The target is a STAS domain-containing protein from Janibacter: MTALTPVGGVGATRVRVHVPFDLRHSADLRQGFVTAIREGSELLVDISDSTVVDQVGFATLVGAHARAARAGRRLRFTGADERTTRLLRRAGLVRLLEDAPAPSRLRPSLAV

The starting binder is a nanobody (VHH): QVQLQESGGGLVQPGGSLRLSCAASGFTSNNAVESWVRQAPGEGREWVSAIVVSNGATYYADSVKGRFTIARDNVKNTLYLLMDSLKSDDTAVYYCARLDFSAGSGDFSVIWGQGTQVTVSS

The site is mostly helical. One stretch of the target runs from a loop at Val52 through Gln55, Phe58 and Ala59 to Arg70. Another sets Leu87, Ala91 and Leu93 among Arg83, Arg86 and Arg90. Residues are numbered sequentially along each chain, without an antibody numbering scheme.

All structures and binding effects here are computed, not measured. Each design is made from the current lead, the best binder so far, and compared with it.

The binder's Val52, in CDR2, rests against target Ala59. If we make Val52→Leu, do we lose affinity?

Prediction: No, we gain it, and this design becomes the current lead. Leu52 keeps target Ala59 and also reaches Gln55 and Val56. The longer nonpolar side chain probably fills space that valine leaves open.

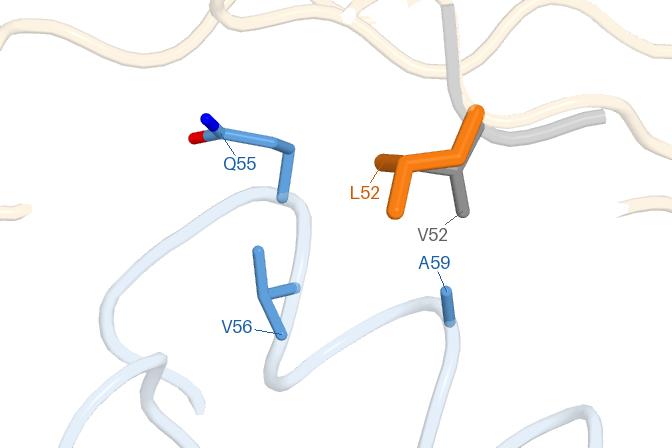
Val52→Leu, with the old side chain in gray, the new one in orange, and target Gln55, Val56 and Ala59 in blue. Throughout, dashed lines are the polar contacts of just the one model drawn; the description keeps to bonds found in a majority of the models.

In CDR3, the binder's Phe101 nestles among target Asp54, Gln55, Phe58 and Leu87. Could you tell me whether Phe101→His improves affinity?

Prediction: No, affinity drops sharply. The variant cannot be placed reliably on the target, so its contacts are unknown. Histidine is a ring too, but a smaller, more polar one, which likely suits target Phe58 and Leu87 poorly.

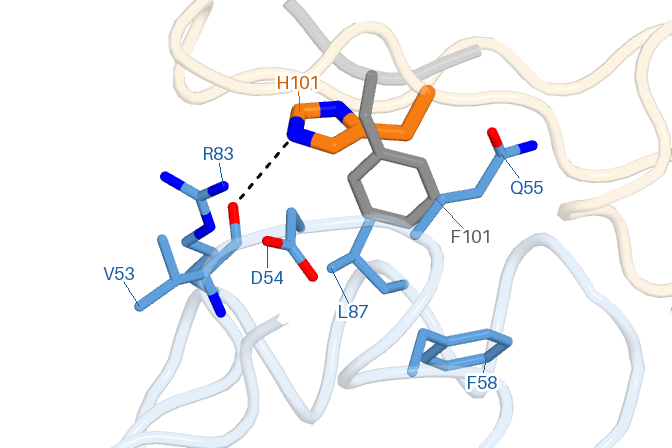
Phe101→His, with target Val53, Asp54, Gln55, Phe58, Arg83 and Leu87.

The binder's Phe108, also in CDR3, lies against target Arg83, Arg86 and Leu87. Does Phe108→Ala hurt or help binding?

Prediction: It hurts. Ala108 only grazes target Leu87 and Arg90, and the binder shifts. New polar contacts appear, including a salt bridge from binder Asp107 to target Arg86, while some packing on target Gln55, Gly63 and Ala69 is lost. The gains apparently cannot replace a broad ring lying along the arginine side chains.

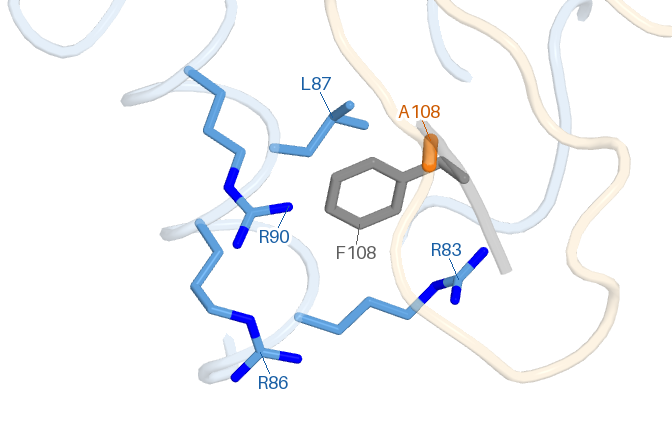
Phe108→Ala, with target Arg83, Arg86, Leu87 and Arg90.

In CDR1, the binder's Asn31 touches target Gln55 and hydrogen-bonds to it. True or false: the Asn31→Arg variant binds less tightly than the current lead?

Prediction: False; it binds more tightly, so Arg31 joins Leu52 in the current lead. Arginine still leans on target Gln55 but gives up the hydrogen bond. The contacts do not explain the gain.

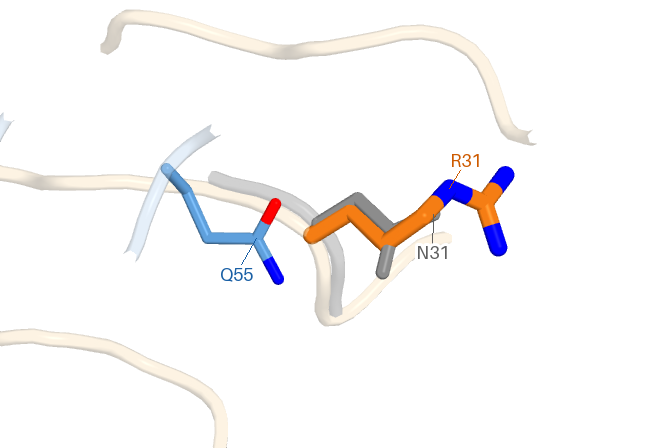
Asn31→Arg, with target Gln55.

In this lead, binder Phe101 contacts target Val53, Asp54, Gln55, Phe58 and Leu87. How would you characterise the binding outcome of Phe101→Ile?

Prediction: Severely impaired binding, with no trustworthy model of the complex. Isoleucine is strongly hydrophobic, so that property alone seems insufficient. The size and flatness of phenylalanine probably matter too.

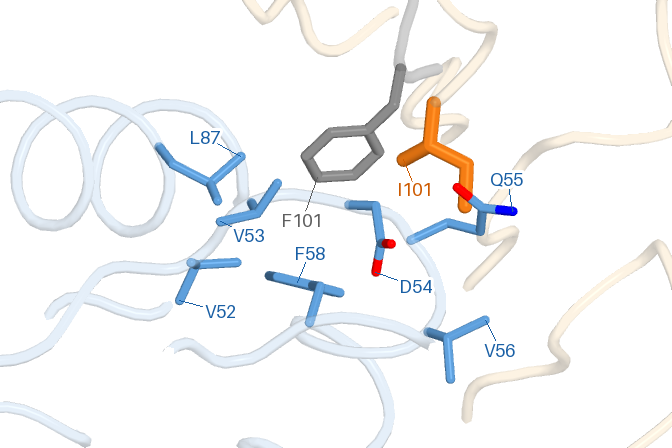
Phe101→Ile laid onto the earlier design's pose, with target residues including Val53, Asp54, Gln55, Phe58 and Leu87.

Binder Arg31 touches target Gln55, while Ala103 in CDR3 makes no lasting contact with the target. If we make Arg31→Asn + Ala103→Tyr, do we lose affinity?

Prediction: Yes, affinity falls steeply. Asn31 regains its hydrogen bond to target Gln55, and Tyr103 finds no steady partner. Undoing the earlier arginine mutation plausibly contributes, but this design does not separate the two effects.

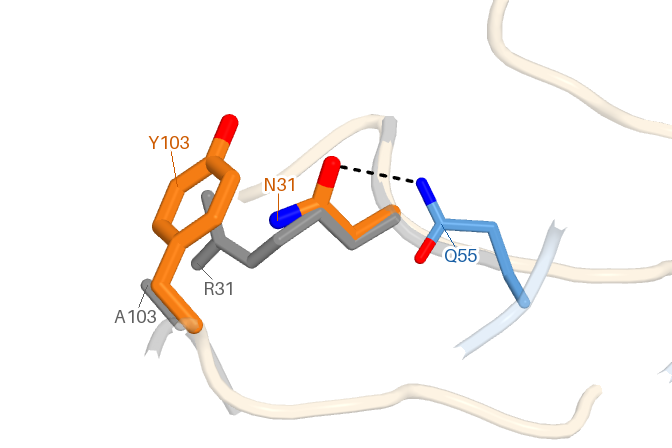
Arg31→Asn + Ala103→Tyr, with target Gln55 and the old binder laid onto the new pose.

Return to binder Phe101, lodged between the target's Val53-to-Gln55 stretch and its Phe58 and Leu87. Can you tell me whether Phe101→Asn improves affinity?

Prediction: No, affinity drops a long way, and the binder's placement is uncertain. A small polar amide presumably offers neither the bulk nor the nonpolar face that this patch needs.

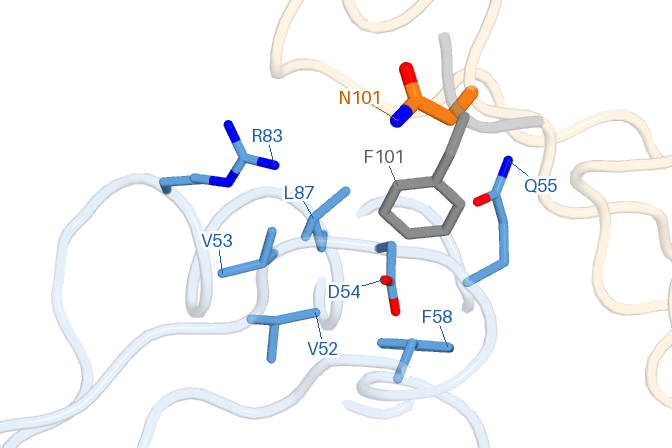
Phe101→Asn, with target residues including Val53, Asp54, Gln55, Phe58 and Leu87.

In CDR3, binder Leu99 sits against target Phe58 and Leu87, and binder Ala103 still has no steady partner. Does Leu99→Ile + Ala103→Arg hurt or help binding?

Prediction: It helps greatly, and both mutations enter the current lead. Ile99 keeps target Phe58 and trades Leu87 for Ala91, while Arg103 makes no consistent contact. Elsewhere, binder Val33 now reaches target Ala59, and binder Phe101 reaches the target's Val52. The interface may be seating more snugly, though neither mutation can be credited alone.

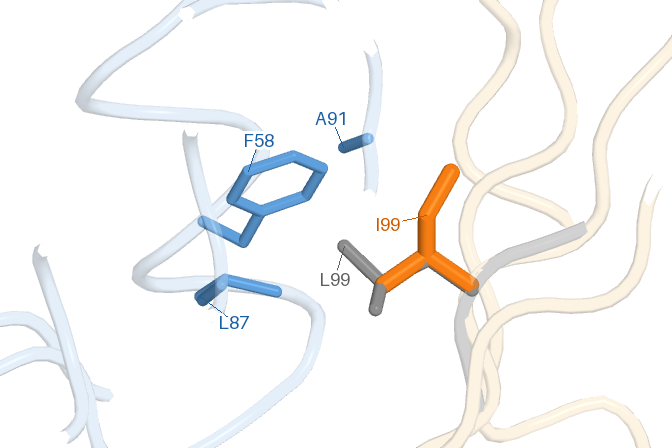
Leu99→Ile, with target Phe58, Leu87 and Ala91 and the old binder laid onto the new pose.

Binder Arg31 still rests on target Gln55 in the new lead. True or false: Arg31→Asn by itself makes the binder hold less tightly?

Prediction: True, it binds much less tightly. Asn31 hydrogen-bonds to target Gln55, and binder Asn30 and Ser54 gain hydrogen bonds to it as well. However, the newly won contacts with target Ala59 and Val52 disappear. Extra hydrogen bonds need not pay off, perhaps because polar groups must give up bonds to water to form them.

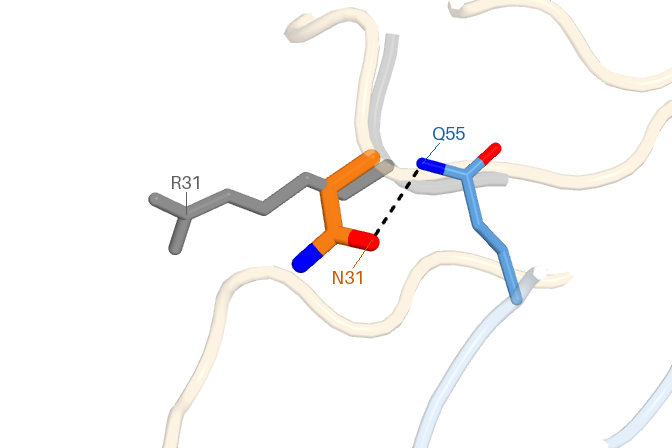
Arg31→Asn, with target Gln55.

The binder's Val33, in CDR1, fits against target Gln55, Phe58 and Ala59. How would you characterise the outcome of Val33→His?

Prediction: Greatly impaired binding. His33 keeps target Phe58 and Ala59 but loses Gln55. Binder Ile99 moves from target Ala91 to Leu87, and binder Trp112 parts from target Gly92. A larger, polar ring probably disturbs a spot suited to a compact nonpolar group.

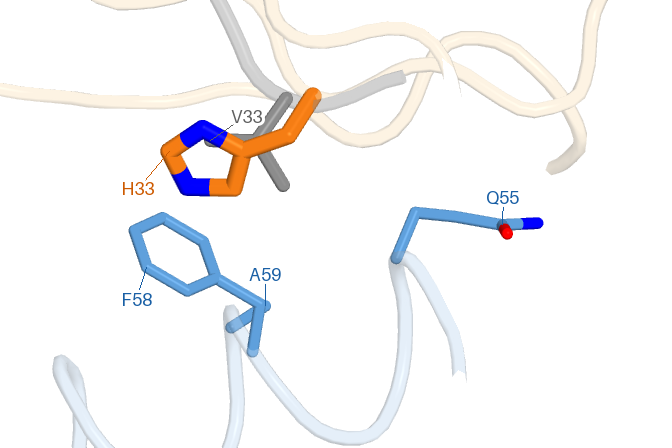
Val33→His, with target Gln55, Phe58 and Ala59.

Binder Ala32, in CDR1, just brushes target Gln55, whereas binder Phe101 now contacts target Val52 through Gln55, Phe58 and Leu87. If we make Ala32→Tyr + Phe101→His, do we lose affinity?

Prediction: Yes, affinity falls heavily, and no dependable bound arrangement emerges. His101 is the likely cause, given its poor showing alone. Tyr32 does not rescue it, and the tyrosine's own effect remains unknown.

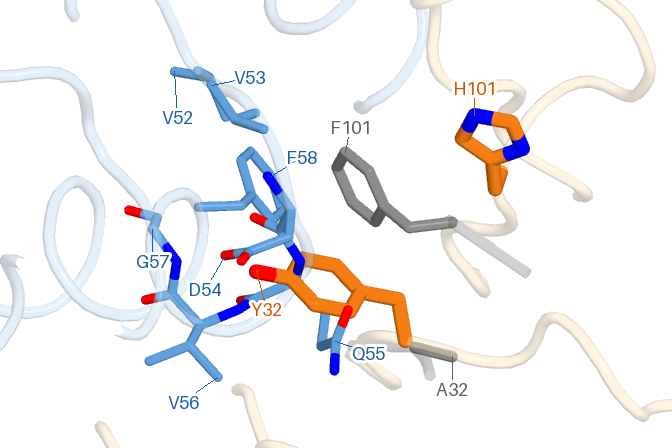
Ala32→Tyr + Phe101→His laid onto the earlier design's pose, with target Val52 through Phe58.

The ring of binder Phe108 continues to span target Arg83, Arg86 and Leu87. Would you tell me whether Phe108→Leu improves affinity?

Prediction: No, affinity drops sharply. Leu108 holds only target Leu87. The backbone hydrogen bond from binder Gly106 to target Arg83 is lost, as are the contacts of binder Val33 with target Ala59 and binder Phe101 with target Val52. Like alanine, leucine seems unable to cover the two arginines as an aromatic face does.

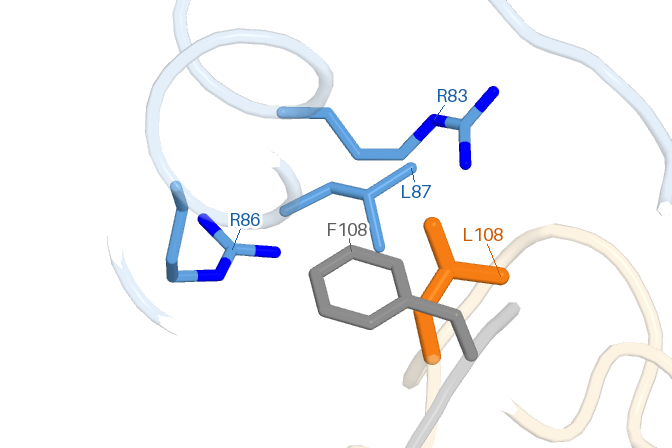
Phe108→Leu, with target Arg83, Arg86 and Leu87.

Further along CDR3, binder Val110 leans on target Arg90. Does Val110→Gln hurt or help binding?

Prediction: It hurts badly. Gln110 still touches target Arg90, but the binder's framework residue Trp112 loses its hydrogen bond to that arginine's backbone. Packing also rearranges, with gains at target Val62 and Leu87 and losses at Ala59 and Ala66. Compact valine may help hold Trp112 in position.

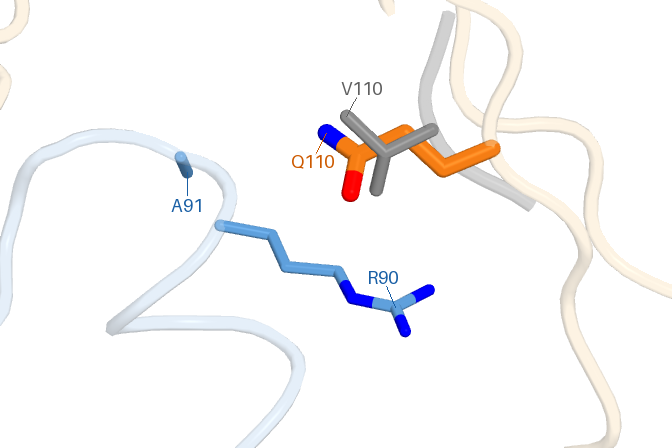
Val110→Gln, with target Arg90 and Ala91.

The same binder Val110 has a positively charged neighbour in target Arg90. True or false: the Val110→Asp variant binds less tightly than the current lead?

Prediction: True, it binds less tightly. Asp110 does form a salt bridge with target Arg90, and the binder shifts, gaining backbone hydrogen bonds to target Gly92 and Val53. Yet binder Trp112 again loses its hydrogen bond, and the same packing on target Ala59 and Ala66 goes. Both polar replacements appear to cost more in overall fit than they return.

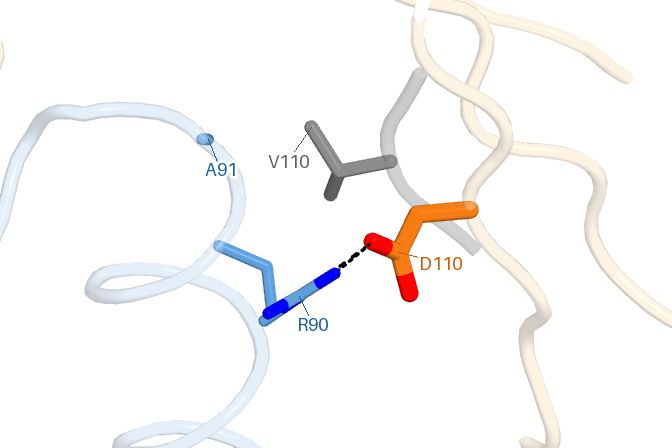
Val110→Asp, with target Arg90 and Ala91.

In CDR2, binder Tyr59 covers target Ala59 and Gly63. How would you characterise the binding outcome of Tyr59→Met?

Prediction: Essentially unchanged binding, so the current lead keeps tyrosine. Met59 covers the same target residues and adds Val62. These small helix residues seem to accept either side chain, suggesting that the ring and its hydroxyl are dispensable here.

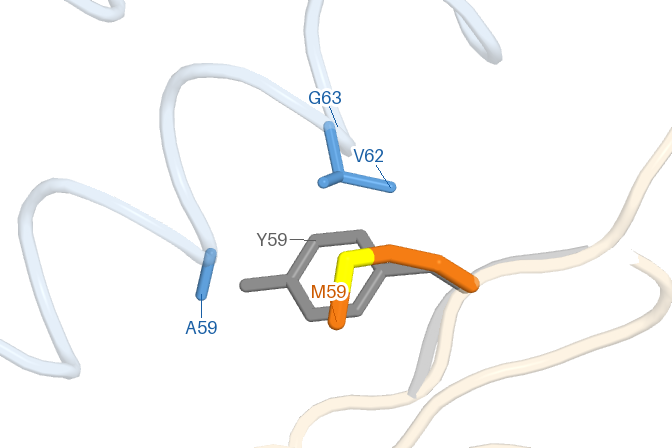
Tyr59→Met, with target Ala59, Val62 and Gly63.

Binder Arg31 and Leu52 both touch target Gln55, and Leu52 also meets target Val56 and Ala59. If we make Arg31→Asn + Leu52→Val, do we lose affinity?

Prediction: Yes, affinity falls a great deal. Asn31 hydrogen-bonds to target Gln55, while binder Val52 only skims target Gln55 and Ala59. Binder Val33 and Phe101 also lose their reach to target Ala59 and Val52, respectively. The shorter valine may add to the damage, but Arg31→Asn alone already brings a large predicted loss.

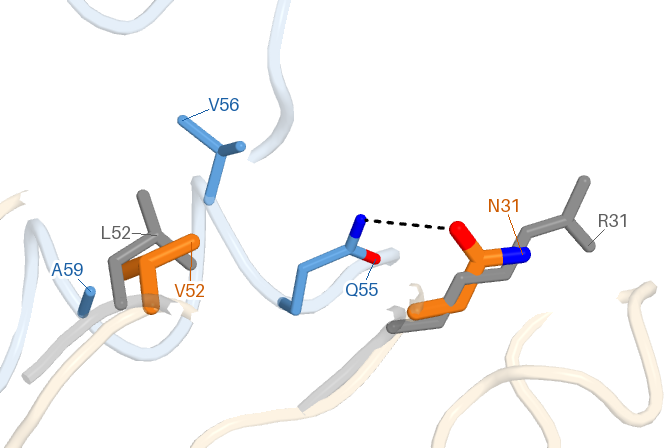
Arg31→Asn + Leu52→Val, with target Gln55, Val56 and Ala59.

Consider binder Val33 again, tucked against target Gln55, Phe58 and Ala59. Could you tell me whether Val33→Phe improves affinity?

Prediction: No, affinity drops. Phe33 keeps target Phe58 and Ala59 and exchanges Gln55 for Val62. The binder shifts, and its Asp62 and Trp112 lose touch with target Ala69 and Gly92, respectively. Since both a polar and a nonpolar ring do worse than valine, bulk is the likely shared problem.

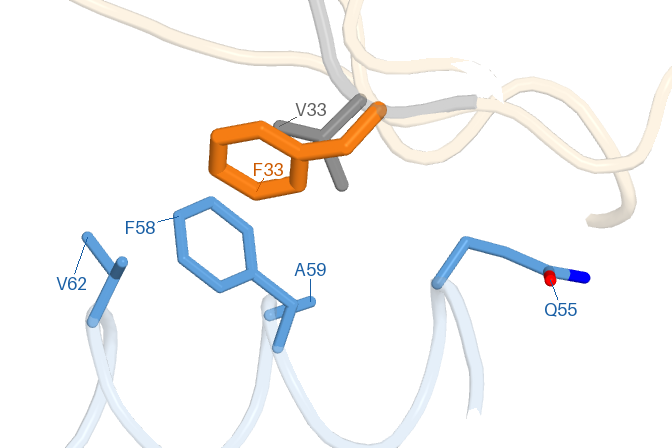
Val33→Phe, with target Gln55, Phe58, Ala59 and Val62.

The best design overall carries Asn31→Arg + Val52→Leu + Leu99→Ile + Ala103→Arg. It is predicted to bind far better than the starting nanobody, and its interface is modelled with confidence.

Its sequence is: QVQLQESGGGLVQPGGSLRLSCAASGFTSNRAVESWVRQAPGEGREWVSAILVSNGATYYADSVKGRFTIARDNVKNTLYLLMDSLKSDDTAVYYCARIDFSRGSGDFSVIWGQGTQVTVSS

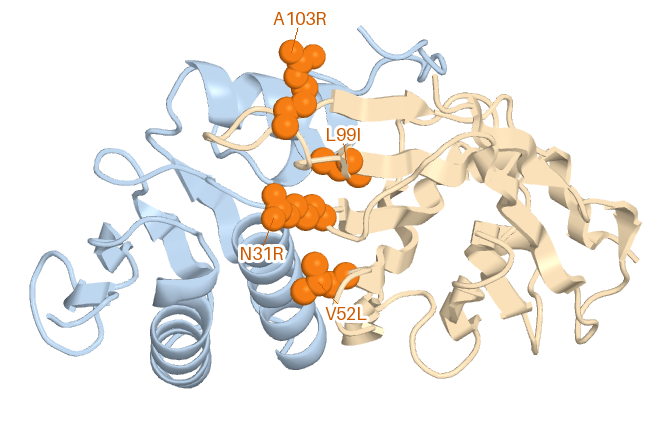
The whole final complex, with the target in pale blue, the binder in pale orange, and the side chains that differ from the start as orange spheres.

What, then, does this target want from a binder? The predictions favor two aromatic anchors in CDR3: Phe101, set between the target's loop and its Phe58 and Leu87, and Phe108, spread across target Arg83, Arg86 and Leu87. Around them they favor nonpolar side chains of fitting size, with compact valines at binder positions 33 and 110 and the longer leucine at 52.

Arginine is favored over asparagine at binder position 31, although its direct contacts do not show why. Binder Ile99 and Arg103 are supported only as a pair, and position 59 accepts tyrosine or methionine. The binder's framework completes the modelled interface, with Trp47 on target Val62, Ala66 and Leu93 and Trp112 bonded to the backbone of target Arg90, though neither tryptophan is varied here.

The predictions argue against shrinking either phenylalanine, putting a ring at binder position 33, or making position 110 polar. They also warn against accepting a new hydrogen bond or salt bridge at the expense of the surrounding packing.